The target is a GyrI-like small molecule binding domain-containing protein from a marine sediment metagenome.

Target sequence: MEKILIATVQHKHGTNFYAAKSLSGLTKQLAKYTRDWWDKECFDIQMPKSEIDQVDTYFINVDSESLELSGHIEIYD

Starting nanobody, numbered sequentially along the chain: QVQLVESGGGSVQAGGSLRLSCVASGDFSSLTQMGWFRQAPGKEREGVAALYENVGWTYYADSVKGRFTVSLDNAKNTVYLQMNSLKPEDTALYYCAARSKLSFSFLNEKPYKYWGQGTQVTVSA

All structures and binding effects described here are computed predictions, not experimental measurements.

The first candidate makes the edit S105T in the nanobody's CDR3, and the predicted effect is negative. S105 hydrogen-bonds to D56 on a target helix. Threonine keeps a hydroxyl, but the complex can no longer be modelled reliably, perhaps because the site has little room beyond a serine.

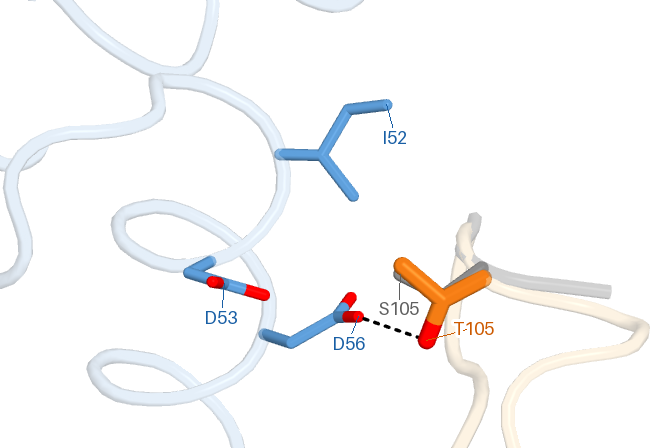
S105T near target I52, D53 and D56, with the old side chain gray, the new one orange and the target's residues blue. Throughout, dashed lines are the polar contacts of just the one model drawn; the text counts only contacts that most of the models share.

Pairing V55S in CDR2 with F104A in CDR3 is computed to be very unfavorable. The binder's V55 rests against the target's S70 and G71, while F104 sits among target leucines L23, L30, L67 and L69. Both edits remove hydrophobic surface and no dependable binding mode remains, though their separate costs are unknown.

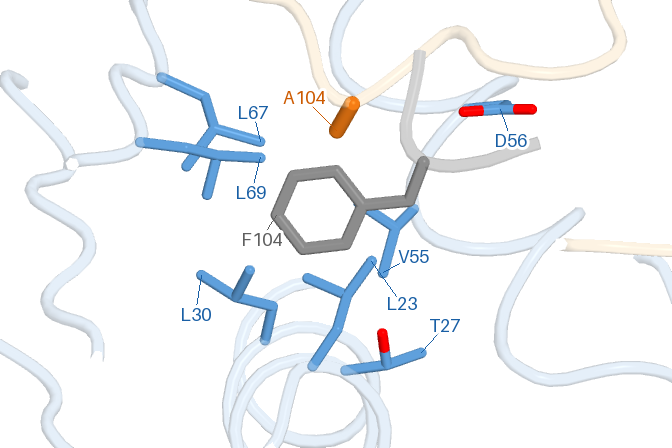
F104A with target L23, L30, L67, L69 and nearby residues.

With Y52N in CDR2, the nanobody is predicted to bind much more weakly. The tyrosine lies against the target's L69, and a short, polar asparagine probably cannot cover that leucine. The model finds no convincing placement for this candidate.

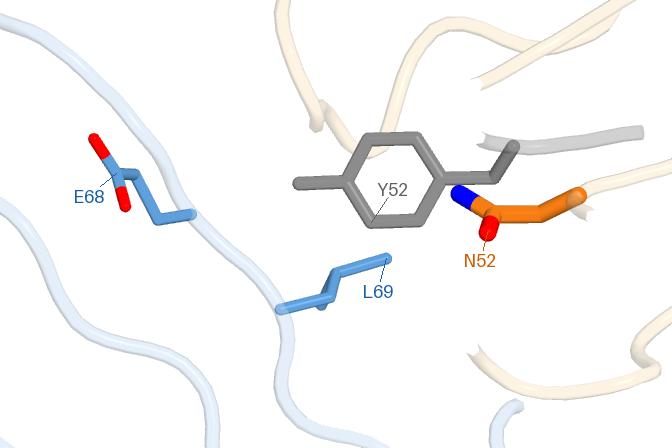
Y52N beside target E68 and L69.

The next candidate combines L102N and P111L in CDR3, with a strongly negative predicted effect. L102 lies along the target strand from L67 to L69, whereas P111 only grazes the target's D56. Losing the leucine's nonpolar contact is a plausible cause, but the edits come together and the resulting structure is too uncertain to separate them.

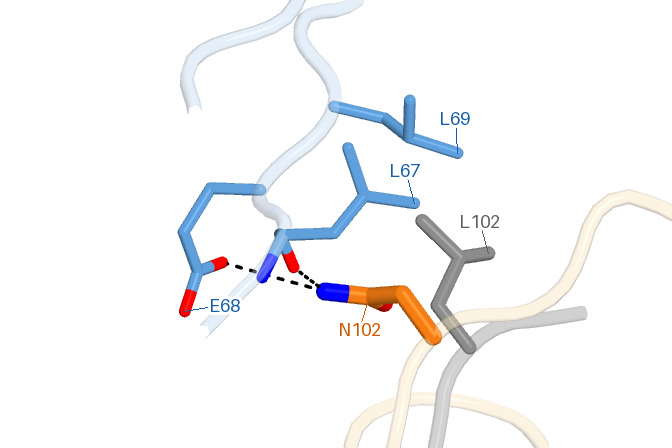
L102N against target L67, E68 and L69.

W57Y in CDR2 together with L102Y is predicted to bind far more weakly. W57 contacts the target's L5, L23, L69 and H72 and hydrogen-bonds to the backbone of its S70. One edit shrinks that ring while the other adds bulk over the target strand, and without a reliable complex neither can be singled out.

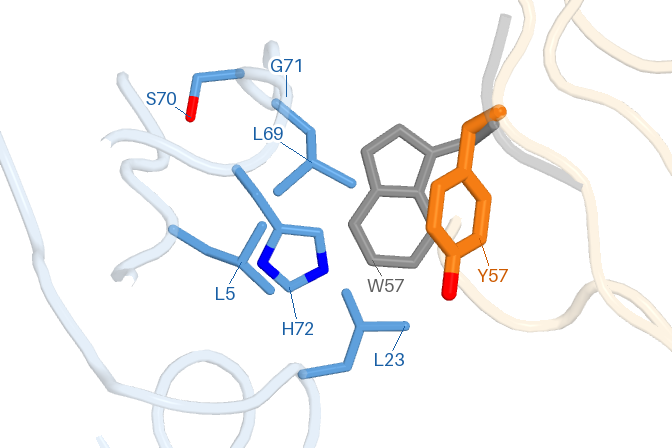
W57Y laid onto the earlier design's pose, with target L5, L23, L69, S70 and H72.

For S103I in CDR3, the predicted effect is positive. Serine's hydrogen bond to the target's D56 is lost, and isoleucine hardly meets that residue. Elsewhere, however, the binder's R99 gains contact with target I60, and F104 and S105 reach target I52. The benefit may come from the loop settling differently against the helix. This candidate becomes the running best.

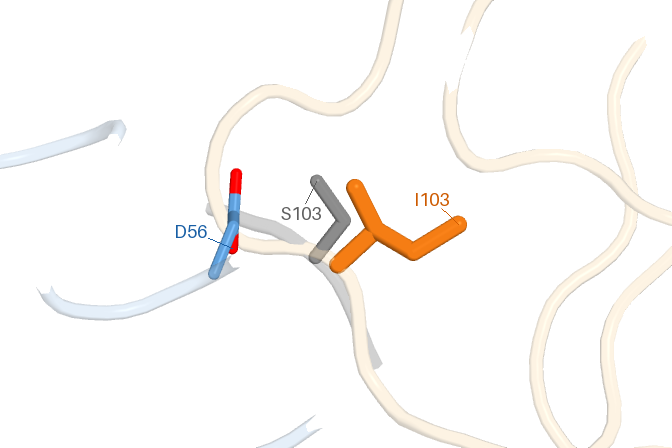
S103I next to target D56.

Adding S105K and F106S to it is computed to be highly unfavorable. S105 touches the target's I52 and hydrogen-bonds to D56 through both backbone and side chain, while F106 leans on target L23. A long lysine may not fit, and serine gives up the ring's hydrophobic surface. Either could explain why no trustworthy complex emerges.

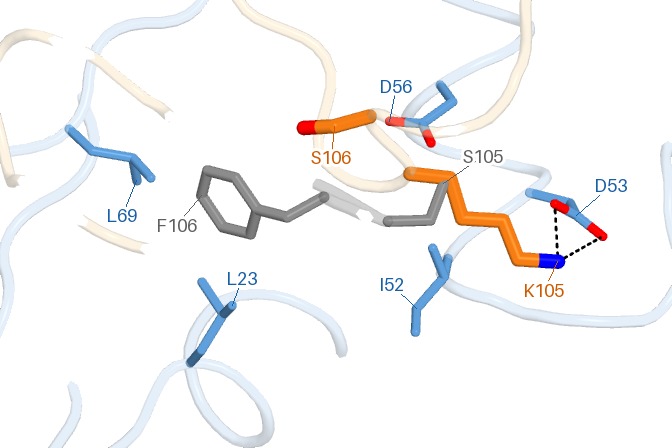
S105K and F106S with target L23, I52, D53, D56 and L69.

T32K in CDR1 combined with W57Y is predicted to bind much more tightly. Position 32 has no lasting target contact before or after. In the running best, W57 only brushes the target's H72, whereas Y57 sits against L5, L69 and H72. The binder's Y59 also gains target L23 and F106 gains L69, although Y52 loses a hydrogen bond to the L69 backbone. The contacts suggest a better fit around position 57, but an indirect contribution from K32 cannot be excluded. Both edits are carried forward.

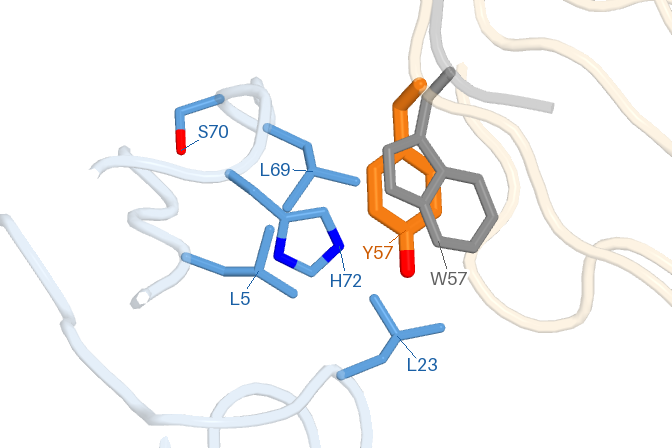
W57Y among target L5, L23, L69, S70 and H72.

L102Y, now on its own, has a large negative predicted effect. Tyrosine keeps leucine's contacts with target E68 and L69 but loses L67. The binder's Y52 and N54 lose their hydrogen bonds to E68, and Y57 leaves L69. New contacts from I103 and P111 to target I60 do not compensate. The larger ring seems to push CDR2 out of position, which may also explain the earlier result for W57Y with L102Y.

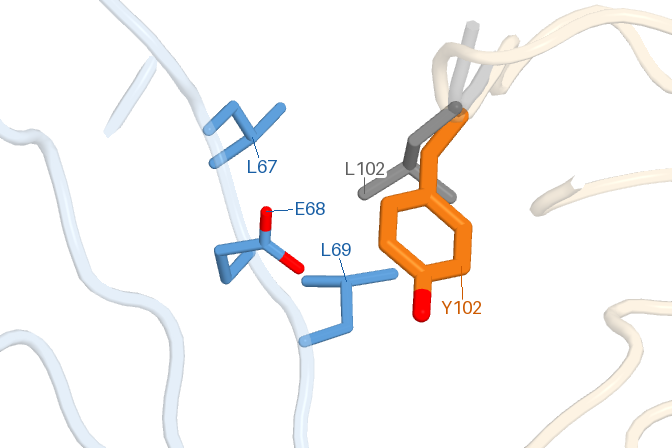
L102Y along target L67, E68 and L69.

The edit Y57M is computed to be unfavorable. Methionine holds on to the target's L69 and reaches G71, but gives up L5 and H72, and the binder's F106 loses L69. A flexible chain apparently spans this patch less well than tyrosine's flat ring.

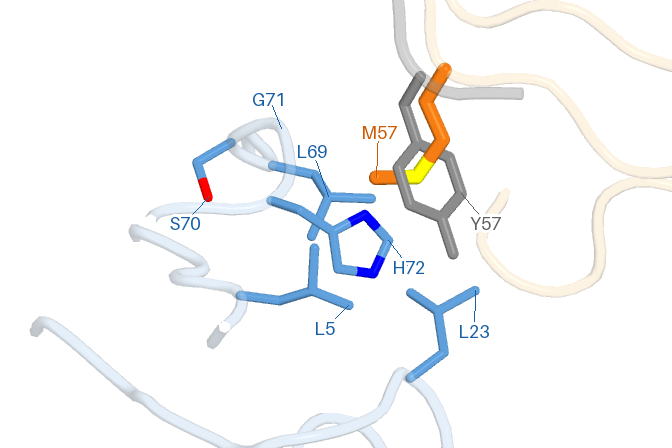
Y57M with target L5, L23, L69, G71 and H72.

A candidate carrying F104Y is predicted to bind far more weakly. Phenylalanine nestles among the target's L23, L26, L30, I52, L67 and L69. Tyrosine forms new hydrogen bonds to T27 and the L23 backbone and touches target V55, but loses L26, I52 and L69. Those bonds probably do not repay the cost of burying a hydroxyl and shifting the ring in a mostly hydrophobic pocket.

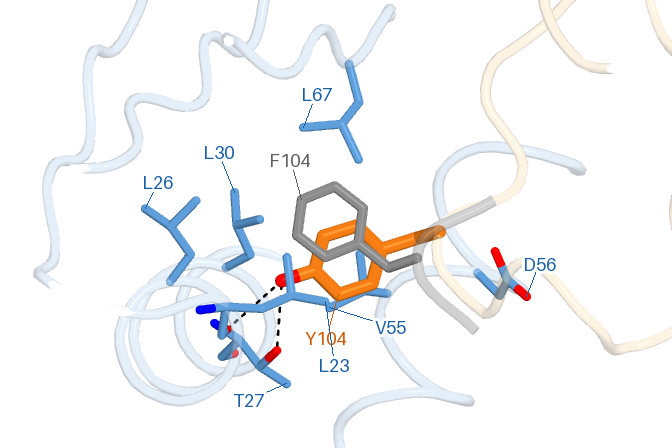
F104Y with target L23, L26, T27, L30, V55 and L67.

The predicted effect of V55I with F104L is strongly negative. The binder's I55 keeps target S70 but loses G71. L104 retains its backbone hydrogen bond to D56 and contacts the target's I52, V55 and L67, yet no longer reaches L23, L26, L30 or L69. Binder residues Y59 and F106 lose contacts too. An underfilled pocket is a likely cause, though V55I may share the responsibility.

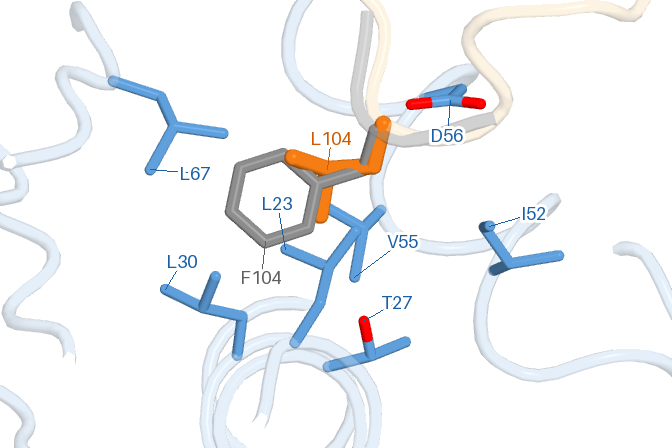
F104L with target L23, L30, I52, V55, D56 and L67.

N54R in CDR2 leaves predicted binding about the same. Asparagine's hydrogen bond to the target's E68 gives way to a salt bridge and side-chain contact with the same residue. The charge pairing may be offset by the cost of ordering and desolvating arginine. The running best keeps N54.

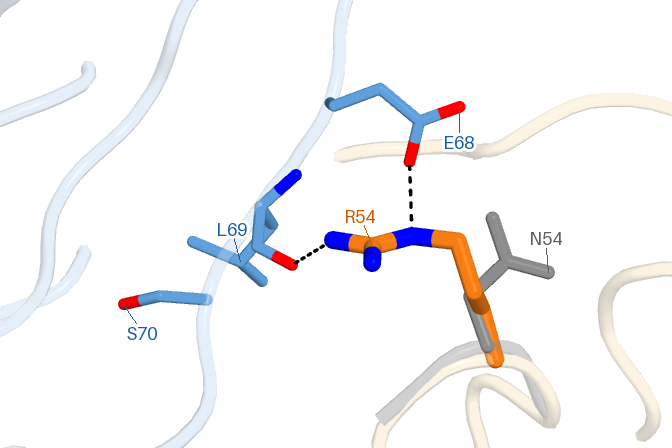
N54R near target E68, L69 and S70.

Together, F104Q and P111H are computed to be very unfavorable. Glutamine puts a polar amide where phenylalanine fills the leucine-lined pocket, and histidine replaces a proline that just skims target I60. The model cannot place this candidate with any certainty. The other edits at 104 make glutamine the likelier cause, but it is not tested alone.

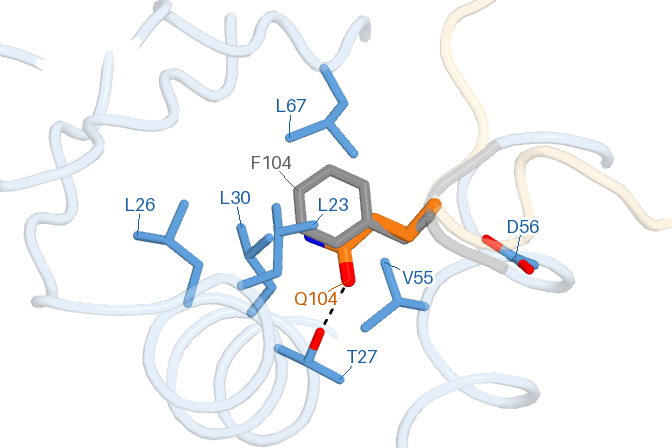
F104Q with target L23, L26, L30, V55, D56 and L67.

Y57R is predicted to bind much more weakly. Arginine hydrogen-bonds to the target's H72 but abandons tyrosine's nonpolar contacts with L5, L69 and H72, and the binder's F106 again loses L69. A charged group appears to be a poor substitute for a ring on this largely hydrophobic surface.

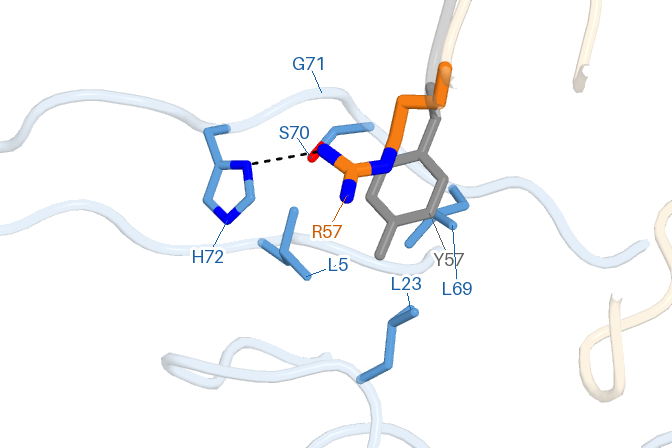
Y57R with target L5, L23, L69 and H72.

On its own, P111L is computed to be favorable. Where proline scarcely reaches the target's I60, leucine rests against both D56 and I60, plausibly covering more of the helix, although the binder's S105 loses target I52. The edit joins the running best. It also suggests that L102N was the harmful part of their earlier pairing, albeit in a different background.

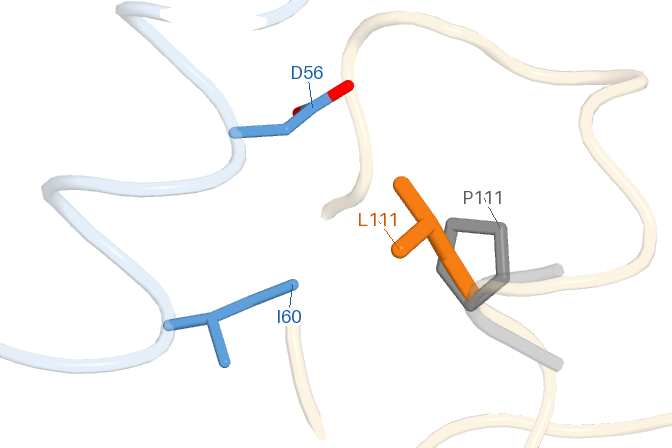
P111L against target D56 and I60.

With F106L in CDR3, the predicted effect is strongly negative. Phenylalanine bridges the target's L23 and L69, while leucine reaches only L23, and the binder's L111 loses target I60. Hydrophobicity alone seems insufficient here without the ring's reach.

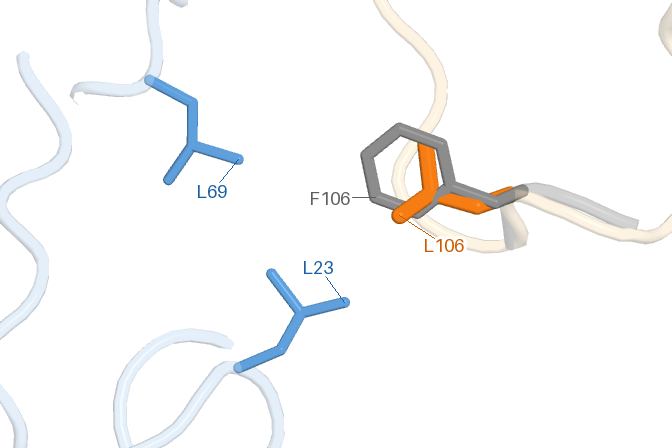
F106L with target L23 and L69.

The best design overall carries T32K, W57Y, S103I and P111L. It has a confidently modelled interface and is predicted to bind far more tightly than the starting nanobody.

Final sequence: QVQLVESGGGSVQAGGSLRLSCVASGDFSSLKQMGWFRQAPGKEREGVAALYENVGYTYYADSVKGRFTVSLDNAKNTVYLQMNSLKPEDTALYYCAARSKLIFSFLNEKLYKYWGQGTQVTVSA

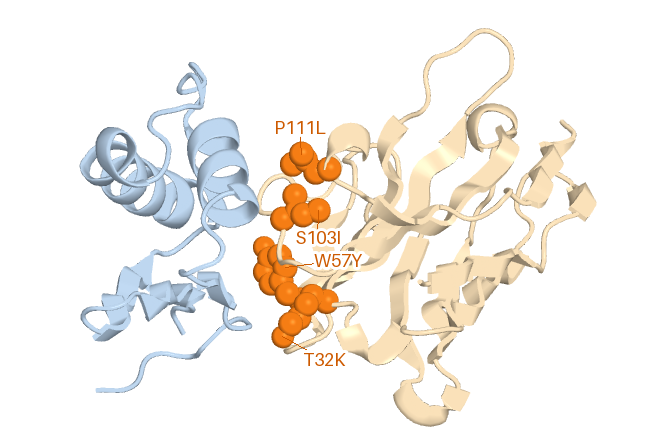
The final complex, with the target pale blue, the binder pale orange and the side chains that differ from the start as orange spheres.

For this target, the predictions favor closely fitted hydrophobic side chains, led by phenylalanine at binder position 104 in the pocket formed by the target's L23, L26, L30, I52, V55 and L67. Around target L69, they favor aromatic rings at binder positions 52, 57 and 106, with tyrosine the preferred choice at 57, and leucine at 102 along the strand. Isoleucine at 103 and leucine at 111 both improve predicted binding, the first apparently indirectly and the second by covering the helix at target D56 and I60.

Polar contacts complete the interface. The binder's small S105 hydrogen-bonds to target D56, its K101 forms a salt bridge with D63, and its Y52 and N54 hydrogen-bond to E68, with arginine serving about equally well at 54. The predictions argue against enlarging 102 or 105, replacing the rings at 52, 57, 104 or 106 with nonaromatic side chains, and putting polar groups into the pocket at 104, even when they make new hydrogen bonds.